The target is a PapB/FocB family transcriptional regulator of fimbrial expression from Shewanella sp. Actino-trap-3, possibly a single domain of it. The site comprises two helical segments and the loop between them. The binder is a 117-residue nanobody.

Target sequence: MNYLIQGGEPAERLQLLLQLTRIDSVEVIEALRSHYIYGLSKGNAAAVNCIEKSNLTRAIQRINEVAEVIEKVKALDWNKFGYKFEPREVA

Starting nanobody: QVQLVESGGGLVQAGGSLRLSCAASGISLSVNNLAWYRQDPGKQRALVARILVLGDTTYDDSVKGRFTISRDNAKNTVHLQMNSLKPEDTAVYYCNAEKKLIDLEYWGQGTQVTVSS

Predicted complex (target, then binder):
């Protein structure tokens, strides 16, 4: 399940998602940036950052688990308001 | 092994300035909220300044306008610029990195700041 886009992620989205993970290794975080922000393949992102591809794969799995929960919450909010008239001004 | 190491503390006259630095190894500060706390003898550590992952800052009222927190993700450091120092600012200052929503945090060992009149 892919909740992040290779080469298409805003840096801010990745940083916020990482706050909800135990991922703190500089090399793993730079590999995630190489893959999701700069668009390198998983293999190339891992190699450039001197980590095993399996470590990057596990990090990708962990960050997608966080993103999935966030997207499910967003979907519930949209379902709640999808057919309802919204207030004109929200303070 | 994760370490946060503070530096830049010391003795300064009232009205003076100090710049505290905190360097991290074993973790990336770029994905953590960062803070400076102070501790007075016999008390709990108190928040002085915080900078969030995306750059928003908050300050204790007693230091607003005098202290500035900043982060340098490229150097893996966080700083506290302390201007217009008062004797009341005398304390041990601690660097903190946290992901509060998952109960993960790291502390430095502290640096002493002493402001004399």
């Amino acid at each position: 399940m892919n909740y992040l886009i290779q080469g298409g992620e805003p840096a801010e989205r990745l940083q916020l998602l990482l706050q909800l993970t135990r991922i703190d290794s500089v090399e793993v975080i730079e590999a995630l940036r190489s893959h999701y922000i700069y668009g390198l393949s998983k293999g190339n992102a891992a190699a450039v950052n001197c980590i095993e591809k399996s470590n990057l794969t596990r990090a990708i799995q962990r960050i997608n688990e966080v993103a999935e929960v966030i997207e499910k919450v967003k979907a519930l909010d949209w379902n709640k308001f999808g057919y309802k008239f919204e207030p004109r001004e929200v303070a | 092994q994760v370490q946060l190491v503070e530096s830049g503390g010391g003795l300064v006259q009232a009205g003076g300035s100090l710049r505290l630095s905190c360097a991290a190894s074993g973790i990336s500060l770029s994905v953590n909220n960062l803070a400076w706390y102070r501790q007075d003898p016999g008390k709990q550590r108190a928040l002085v300044a915080r900078i969030l992952v995306l750059g928003d800052t908050t300050y204790d009222d007693s230091v607003k306008g005098r202290f500035t927190i900043s982060r340098d993700n490229a150097k893996n450091t966080v700083h506290l610029q302390m201007n217009s120092l008062k004797p009341e600012d005398t304390a041990v200052y601690y660097c903190n990195a946290e992901k509060k929503l998952i109960d993960l945090e790291y502390w430095g060992q502290g640096t002493q700041v002493t402001v004399s009149s």

Numbering runs sequentially along each chain and follows no antibody scheme. On the target, the first helix presents E12, Q15, L16, L18, Q19 and L20, the loop spans T21 to S25, and the second helix presents V26, I29, E30 and R33. All structures and binding outcomes are computed rather than measured. Each round makes replacements in the nanobody and compares the variant with the parent, the best design so far.

## Round 1: V53Y and I102N

With V53Y and I102N, the nanobody is predicted to bind far worse. In the parent, V53 in CDR2 rests against the target's Q15 and Q19, and I102 in CDR3 against its L20, T21 and R22. The variant cannot be placed reliably. Added bulk at 53 or lost hydrophobicity at 102 could be responsible.

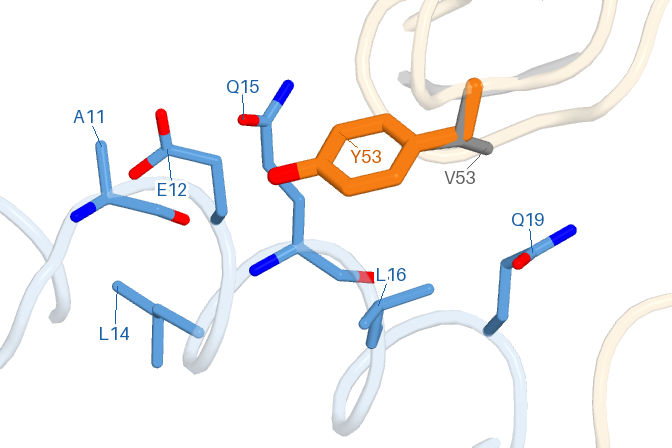
V53Y laid onto the parent's pose near target Q15 and Q19, with the old side chain gray, the new one orange and target residues blue. The close-ups each come from a single predicted structure, whose polar contacts are dashed; the description keeps to bonds found in a majority of the models.

## Round 2: I102L

Given I102L, expected binding is essentially unaltered. Leucine keeps the target's L20 and T21, while contact with R22 passes to the nanobody's L104. Binder L101 leaves L20, and binder Y106 loses its hydrogen bond to target D24. The position appears to tolerate a similar aliphatic shape, but the parent is retained.

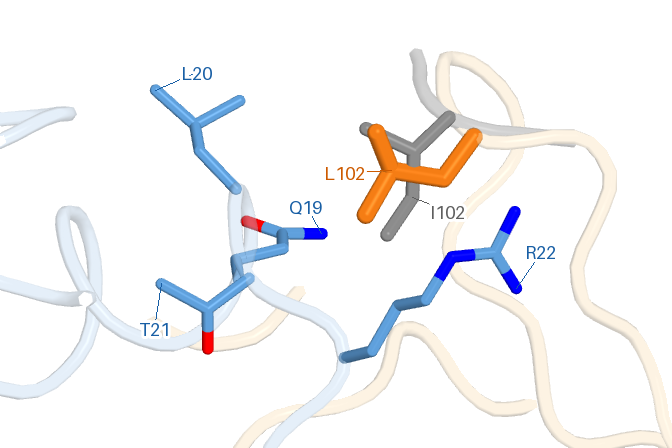
I102L beside target L20, T21 and R22.

## Round 3: N32F and I102V

Paired N32F and I102V give far stronger predicted binding. In CDR1, F32 lies against target D24, to which asparagine had hydrogen-bonded. V102 keeps the isoleucine's contacts and adds a backbone hydrogen bond to target R22, as does binder D103. Binder L104 settles against R22 and D24, although binder K99 loses its salt bridge to D24. A closer fit around the target loop may explain the gain, which cannot be assigned to either replacement. This variant becomes the parent.

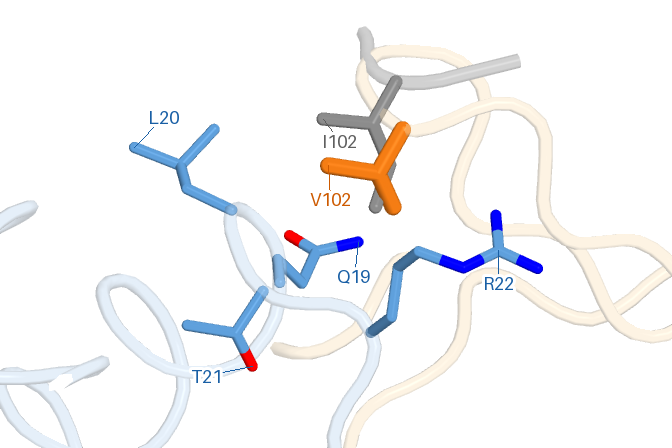
I102V beside target L20, T21 and R22.

## Round 4: L54T

L54T is a large setback for modelled binding. The CDR2 leucine lies against E12 and L16 on the target's first helix, whereas threonine makes no lasting contact. It is probably too short and polar to cover this patch.

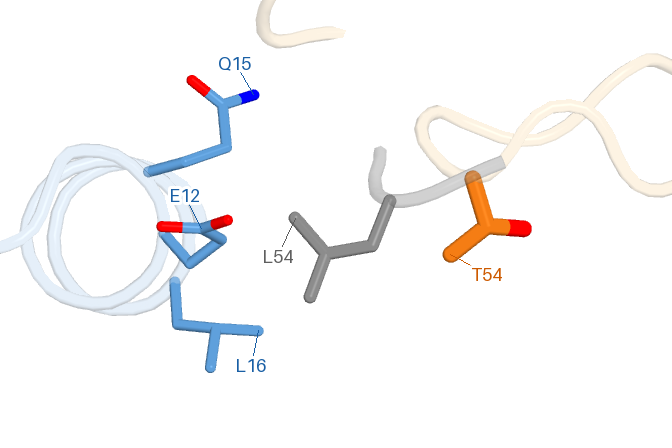
L54T near target E12 and L16.

## Round 5: F32Y and L54R

For F32Y with L54R, predicted binding is greatly weakened. Y32 stays against target D24 and adds a hydrogen bond to it, while R54 forms a salt bridge with target E12 but abandons L16. The nanobody's N33 and K99 lose their hydrogen bond and packing, respectively, with target Q19, and its D103 loses the bond to R22. The new polar contacts seem not to repay these losses.

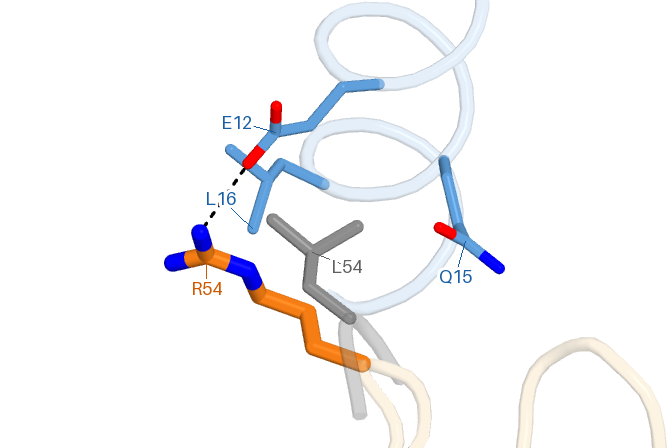
L54R near target E12, Q15 and L16.

## Round 6: L54Y

The computed verdict on L54Y is unfavorable. Tyrosine keeps contact with target L16 but trades E12 for Q15, and the same N33 and K99 contacts with target Q19 disappear. The ring may preserve some nonpolar cover while disturbing the fit along the helix.

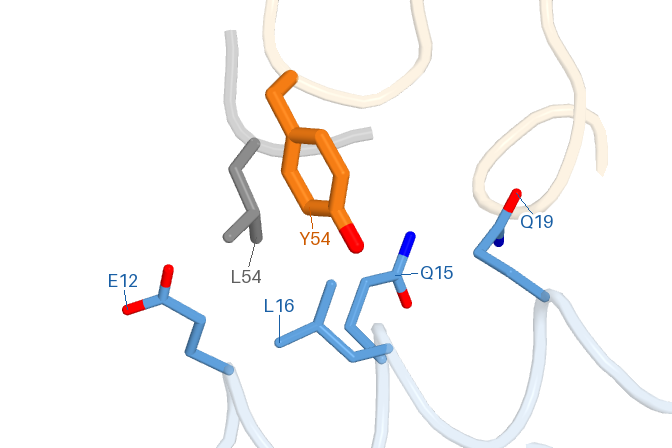
L54Y beside target Q15, L16 and Q19.

## Round 7: L54K and K99V

The variant carrying L54K and K99V is predicted to bind much more weakly. The parent's K99, in CDR3, touches target Q19 and hydrogen-bonds to the backbone of L18, T21 and I23. Valine has no side-chain donor for those bonds, and position 54 loses its leucine at the same time. No dependable binding pose emerges, and either change could contribute.

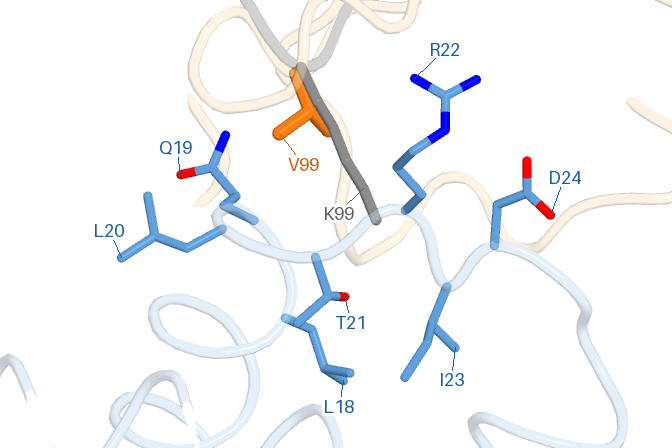
K99V laid onto the parent's pose near target L18, T21 and I23.

## Round 8: K99D

Given K99D alone, expected binding is sharply diminished, and the pose is again uncertain. Lysine's ammonium group suits the backbone carbonyls exposed where the target's first helix ends. Aspartate is shorter and negative, so it would be expected to repel both those oxygens and nearby target D24.

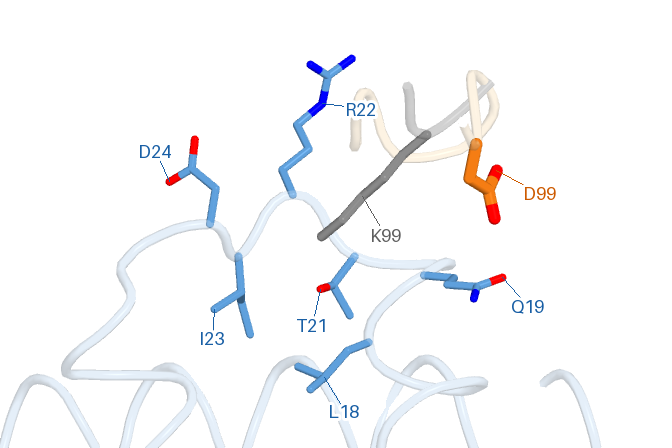
K99D near target L18, T21, I23 and D24.

## Round 9: S28H and L104R

S28H with L104R gives stronger predicted binding. In CDR1, H28 keeps the serine's backbone pairing with target D24 and its contact with V26, then reaches I29 and E30, hydrogen-bonding to the latter. In CDR3, R104 turns the leucine's contact with D24 into a salt bridge, while remaining against the like-charged target R22. Binder K99 regains its salt bridge to D24, and binder D103 loses its bond to R22. Wider coverage of the second helix and better charge pairing may both help. The pair is carried forward.

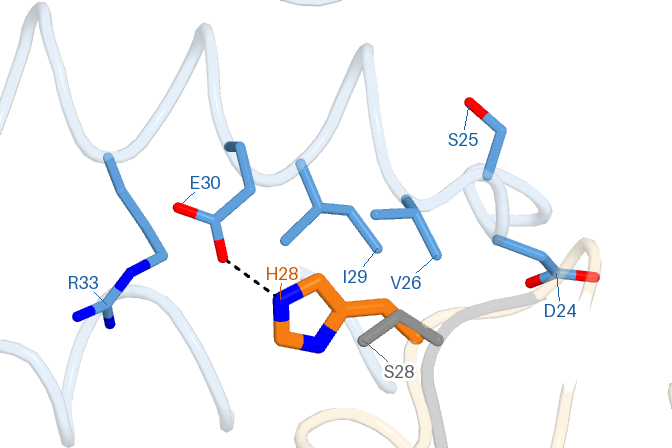
S28H beside target D24, V26, I29 and E30.

## Round 10: G26R

G26R is an improvement in modelled binding. The CDR1 glycine only grazes the target's D24, S25 and V26, whereas R26 forms a hydrogen bond with V26, main chain to main chain. Since this bond does not use the side chain, the benefit may come from a better-positioned loop rather than from charge. The variant becomes the parent.

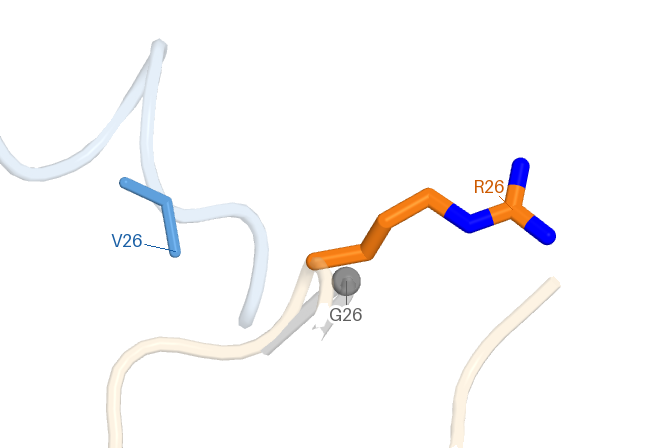
G26R beside target V26.

## Round 11: H28Y and D103V

For H28Y with D103V, predicted binding is greatly weakened. Y28 retains the histidine's contacts and adds packing and a hydrogen bond with target R33. V103 makes a backbone hydrogen bond to target R22, which the aspartate scarcely reached. These apparent gains leave the outcome unexplained.

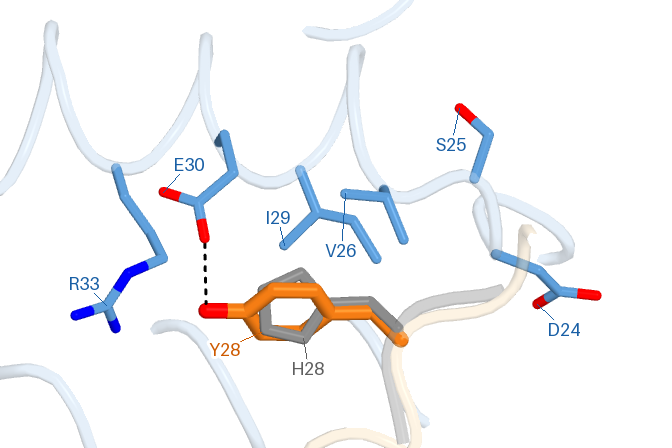
H28Y beside target V26, I29, E30 and R33.

## Round 12: F32S

The computed verdict on F32S is unfavorable. Serine gives up the ring's contact with target D24 and finds no stable substitute, although binder R104 gains a hydrogen bond to the backbone of target R22. This isolated replacement suggests that the ring's bulk is useful beside the loop.

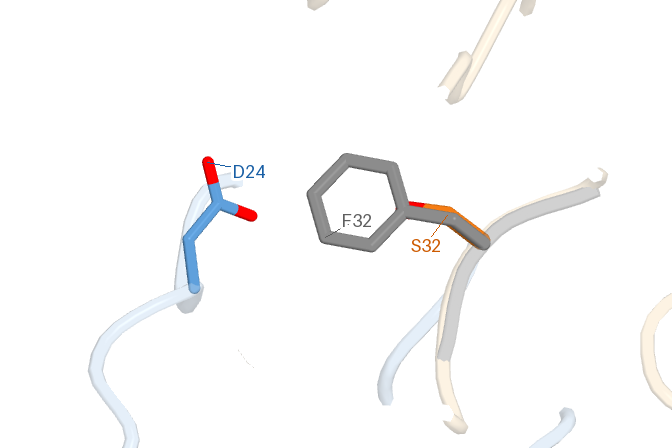
F32S near target D24.

## Round 13: K99L

With K99L, the nanobody is predicted to bind far worse and has no well-defined placement. Leucine can supply neither the hydrogen bonds to target L18, T21 and I23 nor the salt bridge to D24. Merely avoiding negative charge thus seems insufficient, and the position probably needs a long, positive donor.

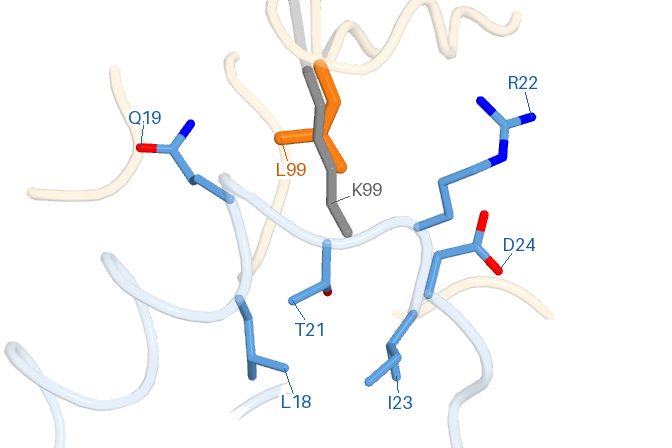
K99L near target L18, T21, I23 and D24.

## Round 14: L54S and V102I

Given L54S and V102I, expected binding is diminished. S54 loses hold of target E12 and L16. I102 keeps the valine's packing but lacks its backbone bond to target R22. Binder S30 loses its bond to target Q15, while binder V31 gains contact with Q15 and R104 packs against D24. The loss at 54 echoes L54T, though both replacements may contribute.

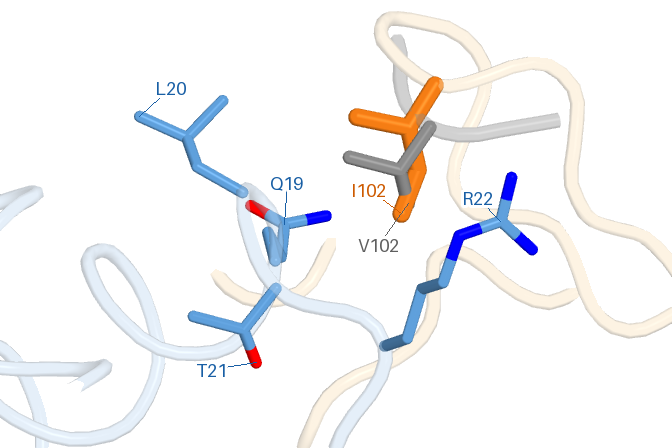
V102I beside target L20, T21 and R22.

## Round 15: S30D and Y106V

Combining S30D and Y106V makes predicted binding much weaker. D30 preserves the CDR1 backbone hydrogen bond to target Q15, but V106 in CDR3 cannot replace the tyrosine's bond to target D24. Binder K99 loses its salt bridge and R104 its packing with target R22, although D103 regains its bond there. Disruption around D24 is a plausible cause, but the new charge at 30 cannot be excluded.

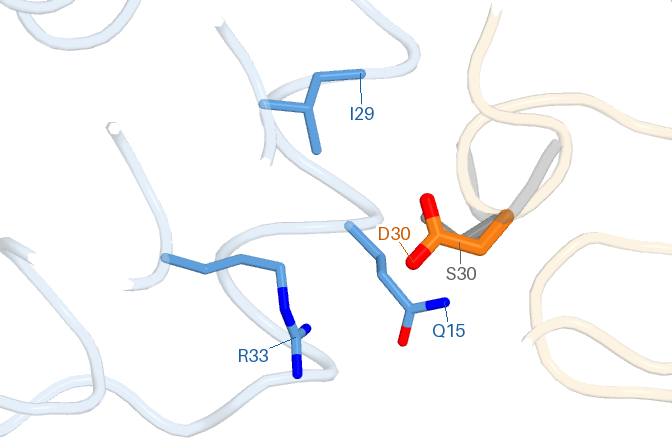
S30D near target Q15, I29 and R33.

## Round 16: S30G and F32T

S30G with F32T is a large setback for modelled binding. G30 keeps the backbone bond to target Q15, while T32 leaves D24 and only brushes Q19. Binder R26 loses its bond to target V26, and R104 gains one to the backbone of R22. Removing the ring, as in F32S, and adding glycine's flexibility may both loosen CDR1.

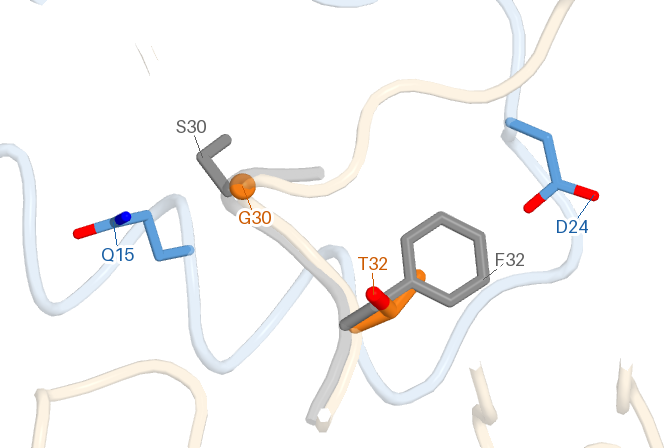
S30G and F32T near target Q15 and D24.

## The resulting design

The best design is the round 10 variant, carrying G26R, S28H, N32F, I102V and L104R. It is predicted to bind far better than the starting nanobody, with a confidently modelled interface.

Final nanobody: QVQLVESGGGLVQAGGSLRLSCAASRIHLSVFNLAWYRQDPGKQRALVARILVLGDTTYDDSVKGRFTISRDNAKNTVHLQMNSLKPEDTAVYYCNAEKKLVDREYWGQGTQVTVSS

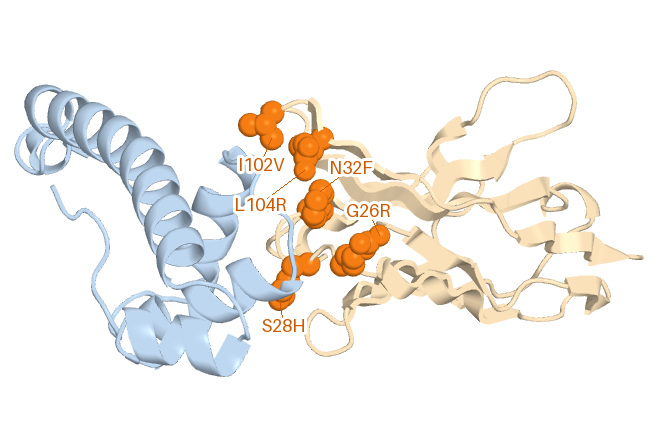
The final complex, with the target pale blue, the binder pale orange and side chains that differ from the start as orange spheres.

The predictions favor a binder that surrounds the target loop and touches both helices. The clearest preferences are for lysine at binder position 99, bonding to the backbone of target L18, T21 and I23, and leucine at 54, against target E12 and L16. Target D24 is a hub, met by the positive K99 and R104, the hydroxyl of Y106, the ring of F32 and the backbone of H28. An aliphatic residue at 102 suits target L20 to R22. On the second helix, R26 is favored beside V26, and H28 reaches E30, although H28, V102 and R104 were each gained only as part of a pair.

The predictions disfavor acidic or nonpolar residues at 99, small polar residues at 32, and shorter, charged or aromatic substitutes at 54. They also caution against judging a replacement by its new hydrogen bonds or salt bridges alone, since variants that gained them can still be predicted to bind far worse.